# Side-chain edits in a nanobody against a RelE/ParE family toxin

The target is a type II toxin-antitoxin system RelE/ParE family toxin.

Target sequence: MLSGEVERWYAGLSESELAQADQALDRLTAEGITLGMPHNRYLSEKLWELRFRCGQVNQRITYTADPDRQLVTLTTFRKQRQNERNEITRARKALRRHQTKKG

Starting nanobody, numbered sequentially along its chain: EVQLLESGGGEVQPGGSLRLSCAASGFTFSDYEMSWYRQAPGKQREWVSTISEGGITLYAESVKGRFTISRDNAKNTLYLQMSSLRAEDTAVYYCAAIHDDSLGGEISEYWGQGTLVTVKP

The two are predicted to dock like this:
């Protein structure tokens, strides 16, 4: 399930970028919660970061798994060393908002 | 050739401390995200901690406050300082390295052989 932020980012992709994003999201969909390194990493309990190339950038999508094992995307960003801490914080906030509004 | 060699495992009493090391060779250590995983008998491998190439540390909730991950890029070595050890921490601990250079189009993944930590009752 794509979040509003991720859906908007996806809608803005070029044709070649879309192919790369689809490949990464298809892998995530096929593997579900069993997806592991190197394609993702843990950020905290039930919060993962999917990593892939999209155009000329190192893209990330953060996601969680609902209790029924359905995956929900939260945020997306272009990875840079200077933004890493801020993006981790933003993803954690998005997770908390998702968990409190779920129902 | 890439190698990751864990050491520092052993037997320890509850409440005790151990420091694990992972010596790396065959790649540019400073460019790699480094992680510790562990696997207890009869259980799935679980994530313990990660330190990014930029030094950001991340911990599983079960070890936060007790374990400290660090790296020494000059010595090509990853560390896990474990304290306040509990029986539940008994496992084989594995070092893992990932280079996520998606600009180059390749993701490299390497694993060590593991080192056993036993916390005696």
């Amino acid at each position: 399930m794509l979040s509003g932020e991720v859906e908007r980012w996806y809608a803005g992709l070029s044709e070649s970028e879309l192919a790369q994003a689809d490949q990464a999201l298809d892998r995530l969909t096929a593997e579900g919660i069993t997806l592991g390194m190197p394609h993702n990493r843990y950020l905290s309990e039930k919060l993962w970061e999917l990593r892939f190339r999209c155009g000329q950038v190192n893209q990330r999508i953060t996601y969680t798994a609902d209790p029924d094992r359905q995956l929900v995307t939260l945020t997306t960003f272009r990875k840079q060393r200077q933004n890493e801490r801020n993006e981790i914080t933003r993803a954690r906030k998005a997770l908390r908002r998702h968990q409190t509004k779920k129902g | 050739e890439v190698q990751l060699l864990e050491s520092g495992g052993g037997e320890v009493q509850p409440g005790g401390s151990l420091r694990l090391s992972c010596a790396a060779s065959g790649f540019t250590f400073s460019d790699y995200e480094m992680s510790w995983y562990r696997q207890a008998p009869g259980k799935q491998r679980e994530w313990v901690s990660t330190i990014s190439e930029g030094g950001i540390t991340l911990y599983a909730e079960s070890v936060k406050g007790r374990f400290t991950i660090s790296r020494d890029n000059a010595k090509n070595t990853l560390y896990l300082q474990m304290s306040s050890l509990r029986a539940e921490d008994t496992a084989v601990y594995y070092c893992a390295a990932i280079h996520d250079d998606s600009l180059g189009g390749e993701i490299s993944e390497y694993w060590g052989q593991g080192t056993l930590v036993t916390v005696k009752p």

All structures and outcomes here are computed, not measured by experiment.

## CDR2 and the base of CDR3

The first candidate carries Ile98Tyr, in the binder's CDR3. Its affinity is estimated to be lower than that of the starting sequence, which remains the working design. Ile98 rests against target Met37 and Pro38, a nonpolar loop patch suited to a hydrocarbon side chain. The tyrosine variant cannot be placed reliably on the target, so trouble accommodating the larger ring in this setting is only an inference.

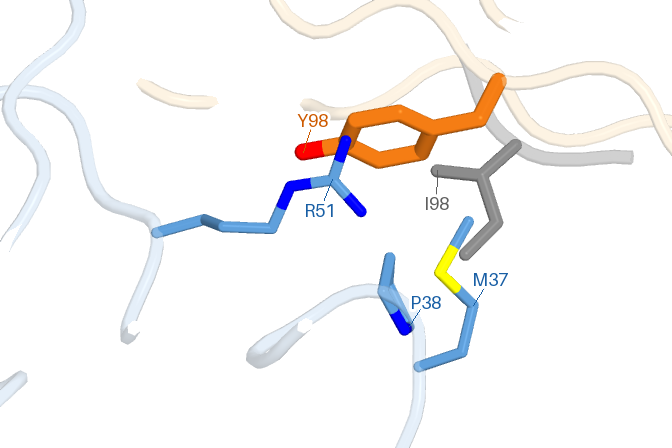
Ile98Tyr is shown with the old side chain in gray, the new one in orange, and target Met37, Pro38 and Arg51 in blue. Dashes in these pictures mark polar contacts in a single prediction; the text counts only contacts that most of the models share.

Set against the working design, the CDR2 edit Leu58Met is predicted to bind more weakly, and it is dropped. Binder Leu58 makes a hydrophobic contact with Leu43 on a target strand. Methionine is also nonpolar, but longer and more flexible, and may fit less snugly. Its modelled complex is too uncertain to confirm this.

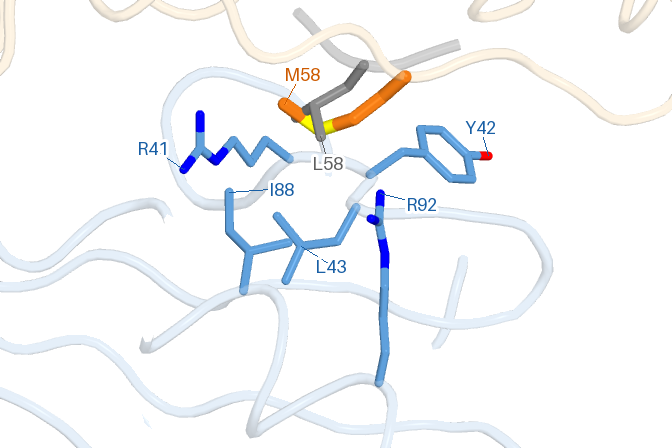
Leu58Met is shown with target Arg41, Tyr42, Leu43, Ile88 and Arg92.

With Ile56Arg, also in CDR2, predicted binding gets far worse, and isoleucine stays. Ile56 lies against Glu84 and Arg85 of a target helix. Both are charged at their tips, but their carbon stems offer a surface for nonpolar packing. The variant yields no dependable binding geometry, plausibly because a long, charged side chain is a poor substitute for a compact hydrophobic one.

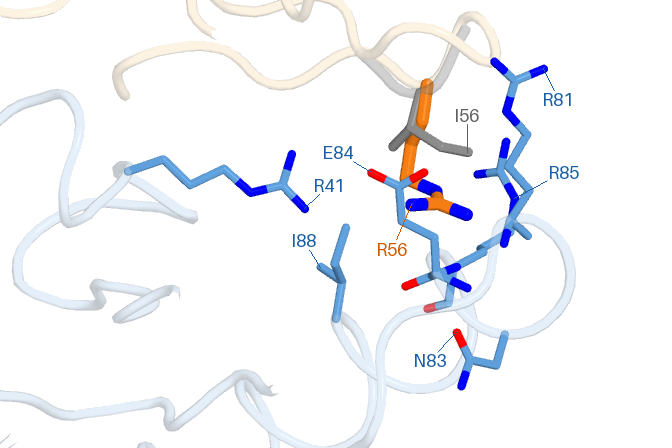
Ile56Arg is laid onto the earlier design's pose, with target residues including Glu84, Arg85 and Ile88.

According to the model, Ala96Phe, at the base of CDR3, likely diminishes binding greatly, so it is not kept. The methyl group of Ala96 touches target Met37. A phenyl ring suits methionine chemically but needs much more room. Crowding is a reasonable guess, although there is no reliable structure of the variant in which to check it.

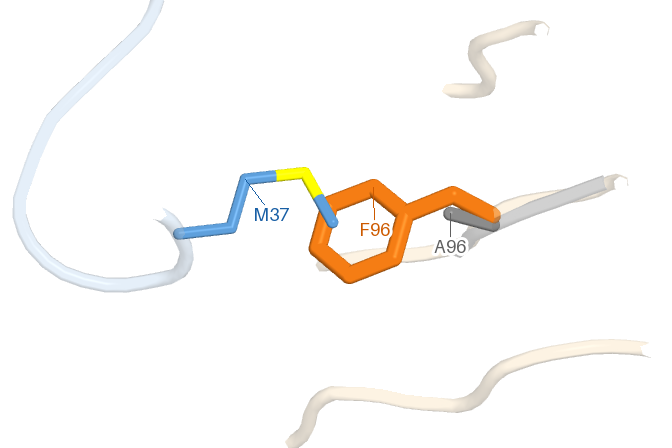
Ala96Phe is laid onto the earlier design's pose, with target Met37.

## CDR1 and the middle of CDR3

The affinity of the Ser30Thr candidate, edited in CDR1, is estimated to be close to that of the working design, which stays unchanged. Ser30 only grazes target Arg81, whereas Thr30 forms a hydrogen bond to it through the binder's backbone. That bond does not use threonine's added methyl group and appears to contribute little.

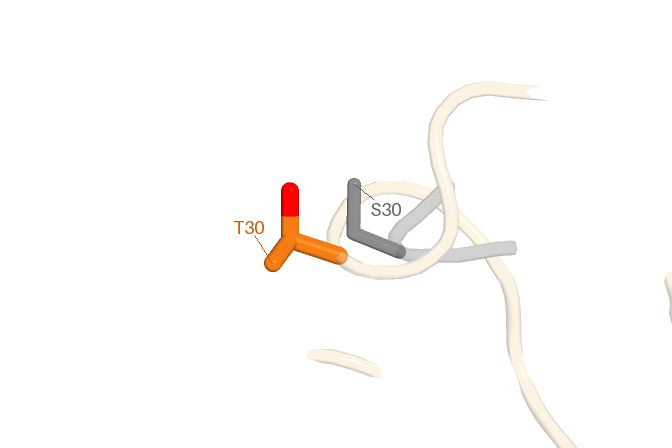
Ser30Thr is shown with no target residue close enough to be drawn.

The CDR3 variant Ser102Lys and the working design are predicted to bind about equally well, and serine is retained. Ser102 brushes target Val57 and Asn58, while lysine makes similarly slight contact with target Arg53. Neither side chain engages closely, which may be why a positive charge near an arginine is tolerated. Binder Ile98 also gains contact with target Arg51, without evident benefit.

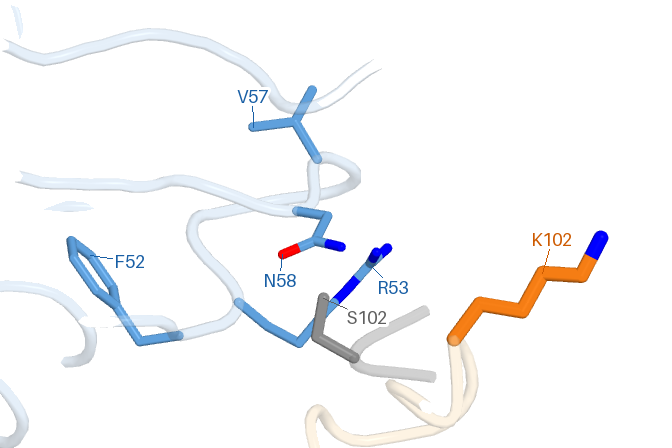
Ser102Lys is shown with target Phe52, Arg53, Val57 and Asn58.

## The target's Met37 loop and Glu84 helix

When Glu109Arg reverses a charge in CDR3, predicted binding stays about where it was, and the edit is not adopted. Glu109 leans on target Pro38. Arginine keeps that contact, extends over target Met37 and forms a hydrogen bond to its backbone. Since opposite charges fare alike, the sign of the charge seems unimportant here, and the added contacts may be offset by the cost of shielding arginine from water.

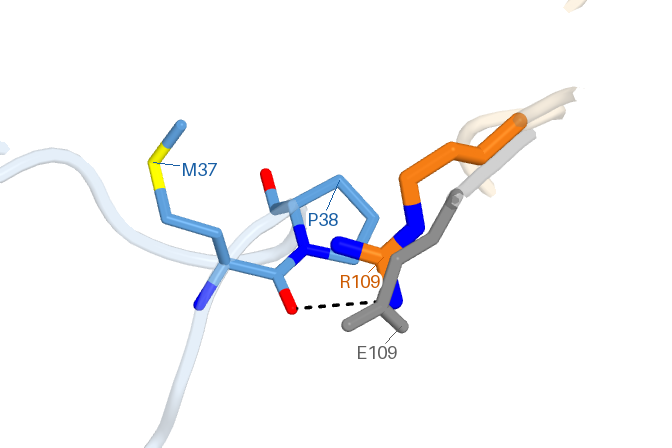
Glu109Arg is shown with target Met37 and Pro38.

The model indicates that Ile56Asn, in CDR2, likely weakens binding severely, so isoleucine is kept. Asparagine is near isoleucine in size but offers a polar amide in place of the hydrocarbon that meets target Glu84 and Arg85. No trustworthy complex emerges. Together with the arginine result, this suggests that the position needs nonpolar character.

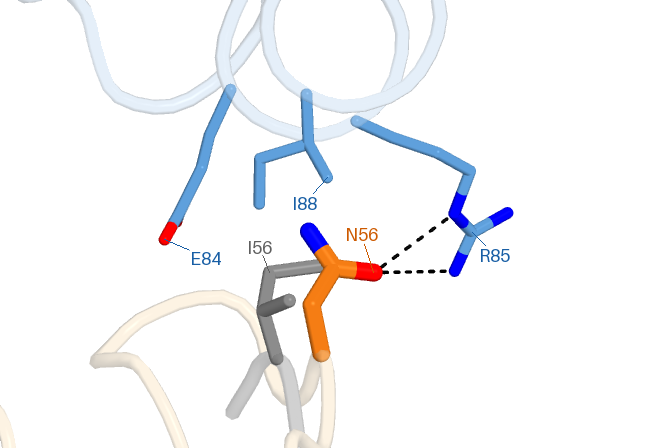
Ile56Asn is shown with target Glu84, Arg85 and Ile88.

For Glu109Tyr, in CDR3, the estimated affinity is far higher than that of the working design, and this candidate takes its place. Where glutamate meets only target Pro38, tyrosine covers both Met37 and Pro38. Arginine reaches the same pair without benefit, so the advantage probably comes from the flat aromatic ring, a good partner for proline and methionine. Elsewhere, binder Ile98 gains contact with target Arg51, and framework Tyr37 loses contact with target Met37.

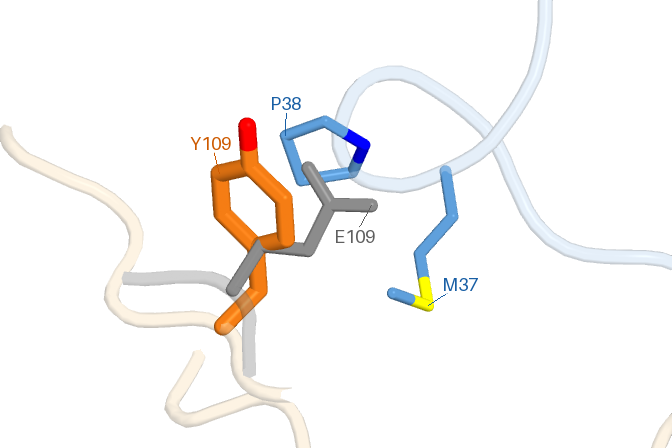
Glu109Tyr is shown with target Met37 and Pro38.

Compared with the working design, which now carries Tyr109, the Ala96Leu candidate is predicted to bind about the same, and alanine stays. Leucine touches target Met37 as alanine does, while framework Trp47 loses a contact with target Ser44. Position 96 thus seems to accept some extra bulk without rewarding it. Leucine may adapt more easily than a rigid phenyl ring, although the two edits are made in different backgrounds.

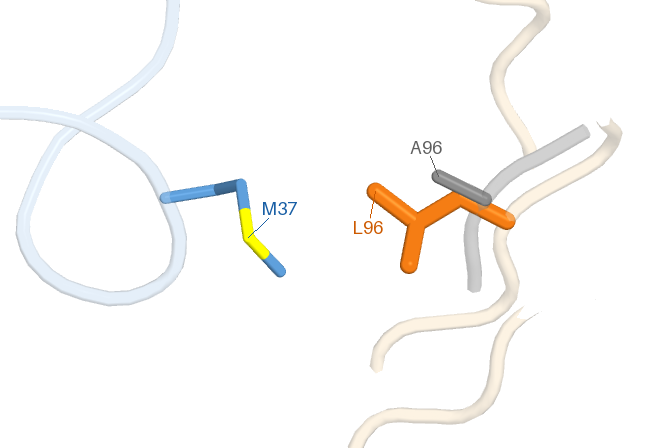
Ala96Leu is shown with target Met37.

In the case of Tyr109Leu, computed binding gets worse, and tyrosine is retained. Leucine still reaches target Met37 and Pro38, but the packing around Met37 shifts, with binder Tyr37 regaining contact and binder Ala96 losing it. Hydrophobicity alone apparently does not reproduce what the broad tyrosine ring offers this loop.

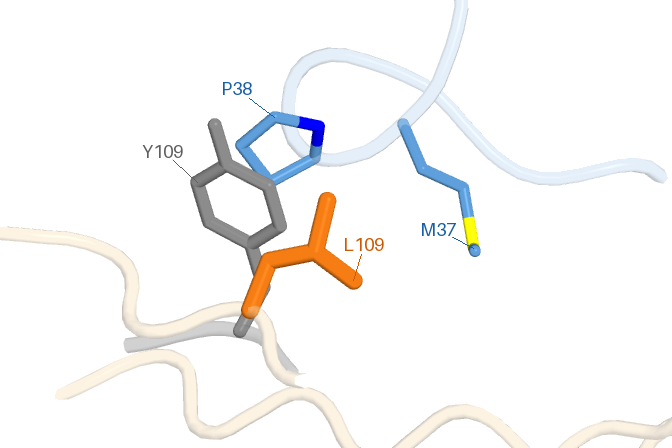
Tyr109Leu is shown with target Met37 and Pro38.

## CDR3 near target Arg51 and Arg53

By the model's account, Leu103Tyr likely has little effect on binding, and it is not carried forward. Leu103, in the middle of CDR3, skims target Arg53 and Gln56, and tyrosine makes no lasting contact at all. There seems to be little side-chain interaction to lose here, and the ring finds no surface to settle on.

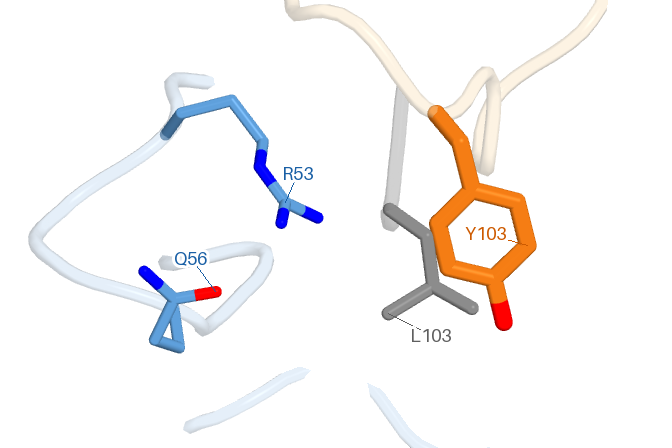
Leu103Tyr is shown with target Arg53 and Gln56.

Ile98Tyr is next made in the presence of Tyr109. Its affinity is estimated to be higher than that of the working design, and the edit is adopted. Both isoleucine and tyrosine contact target Pro38 and Arg51, while binder Ile107 loses its contact with Arg51. An aromatic face may suit the proline ring and arginine's flat, charged group better than isoleucine does.

The same edit lowers predicted binding in the starting sequence, and the two backgrounds differ only at position 109. Its value therefore depends on that residue, perhaps because Tyr109 helps seat CDR3 in a way that accommodates another ring.

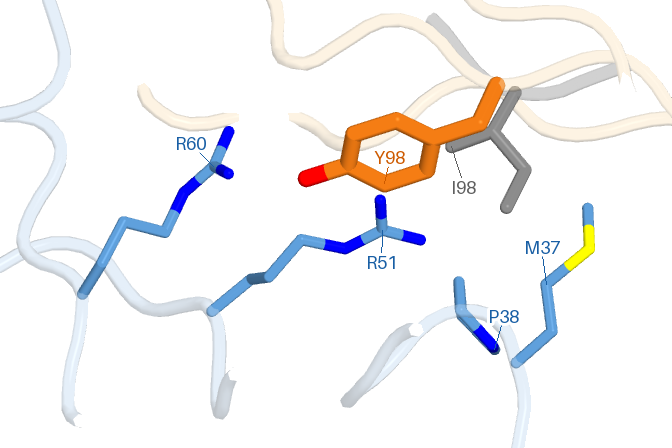
Ile98Tyr is shown with target Met37, Pro38, Arg51 and Arg60.

Against the working design with both tyrosines, Tyr98Asn is predicted to bind far more weakly, and it is discarded. The small polar amide probably cannot cover target Pro38 and Arg51 as tyrosine or isoleucine can. How this variant sits on the target is uncertain, so its contacts cannot be described.

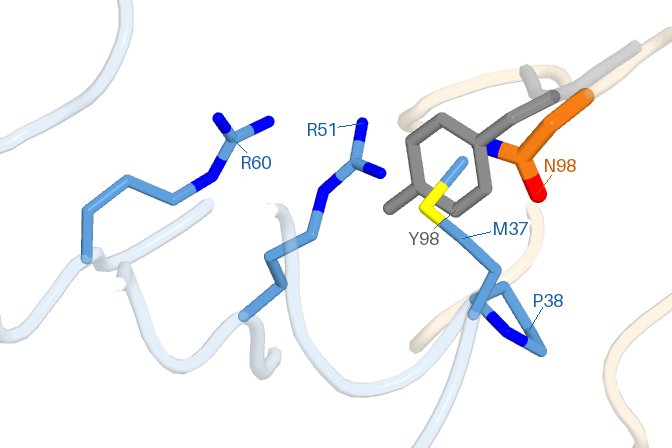
Tyr98Asn is shown with target Met37, Pro38, Arg51 and Arg60.

## CDR2 near target Leu43 and Ile88

When Leu58Met is applied to this working design, predicted binding gets far worse, and leucine stays. Here Leu58 spans target Leu43 on the strand and Ile88 on the helix. Methionine keeps the Leu43 contact but exchanges Ile88 for target Arg41. Losing a hydrophobic partner may explain the cost, and the results in both backgrounds point to a preference for leucine's branched shape.

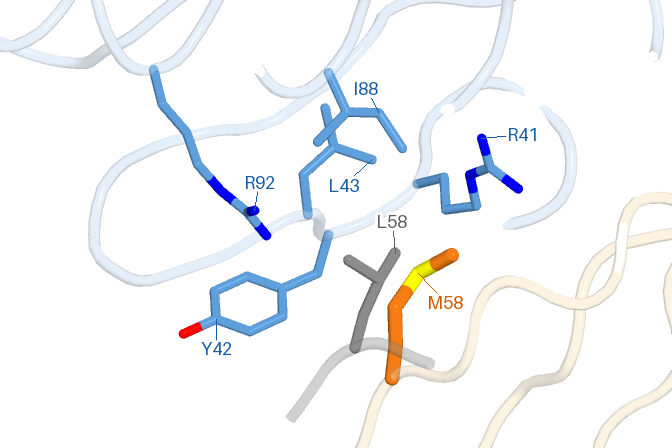
Leu58Met is shown with target Arg41, Tyr42, Leu43, Ile88 and Arg92.

The model suggests that Ile56Asn, in the same background, likely diminishes binding sharply, and it is again dropped. Ile56 nestles against target Glu84, Arg85 and Ile88, whereas asparagine only just reaches Glu84 and Arg85 and loses Ile88. This supports the inference that nonpolar packing holds this part of CDR2 to the helix.

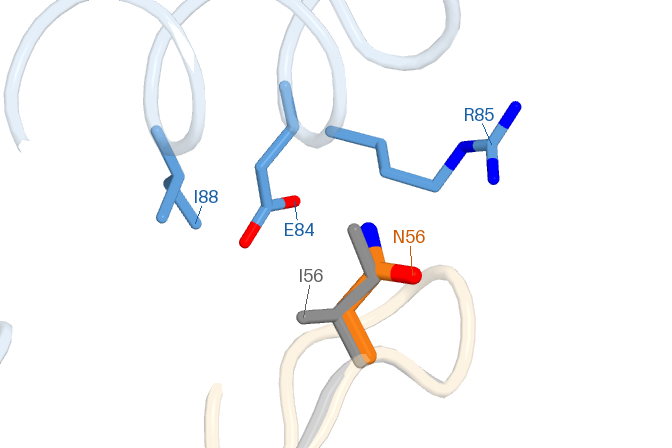
Ile56Asn is shown with target Glu84, Arg85 and Ile88.

## The middle of CDR3 and the target's strands

The Gly104Thr candidate has an estimated affinity far above that of the working design, and replaces it. Gly104 has no consistent contact with the target, and threonine only brushes target Arg53, so direct contact does not explain the gain. Nearby, binder Asp101 acquires a backbone hydrogen bond to target Asn58. Glycine is very flexible, whereas beta-branched threonine restricts the backbone, so the edit may favor a loop shape that fits the target's strands.

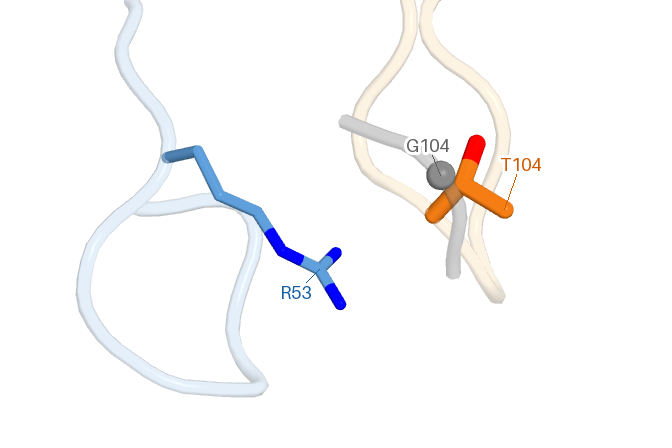
Gly104Thr is shown with target Arg53.

## The whole interface

The best design overall carries Ile98Tyr, Gly104Thr and Glu109Tyr. It is predicted to bind far better than the starting nanobody, and its interface is modelled with confidence.

Final sequence: EVQLLESGGGEVQPGGSLRLSCAASGFTFSDYEMSWYRQAPGKQREWVSTISEGGITLYAESVKGRFTISRDNAKNTLYLQMSSLRAEDTAVYYCAAYHDDSLTGEISYYWGQGTLVTVKP

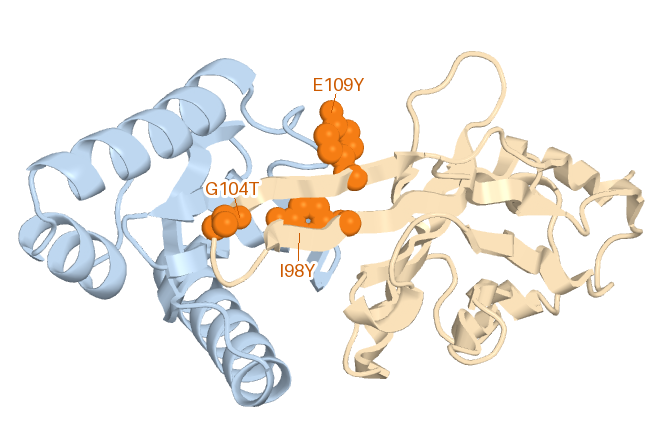
The whole final complex is shown with the target in pale blue, the binder in pale orange, and the side chains changed by Ile98Tyr, Gly104Thr and Glu109Tyr as orange spheres.

The predictions favor aromatic cover for the target's Met37 and Pro38, supplied by tyrosine at binder position 109. With that in place, they also favor tyrosine at 98, against target Pro38 and Arg51. Binder Ala96, Ile107 and Trp111 complete the patch. In CDR2 they favor branched hydrophobic side chains, with Ile56 against the target's Glu84 and Arg85, and Leu58 against its Leu43. Threonine is preferred to glycine at binder position 104, possibly because it shapes a loop whose backbone forms hydrogen bonds to target Arg53 and Asn58.

Acidic binder residues complement the target's positive charges: Glu33 pairs with target Arg41 and Arg51, Glu53 with target Lys79, and Asp100 with target Arg60. Binder Ser52 forms a hydrogen bond to target Glu84, and framework Trp47 rests on target Tyr42 and Ser44. No candidate alters these binder positions, so their importance is inferred from the modelled structure alone.

The substitutions tried at binder positions 30, 102 and 103 make little predicted difference. The predictions argue against polar or charged replacements at 56, methionine at 58, phenylalanine at 96, asparagine at 98, exchanging Tyr109 for leucine, and introducing Tyr98 while position 109 is still glutamate.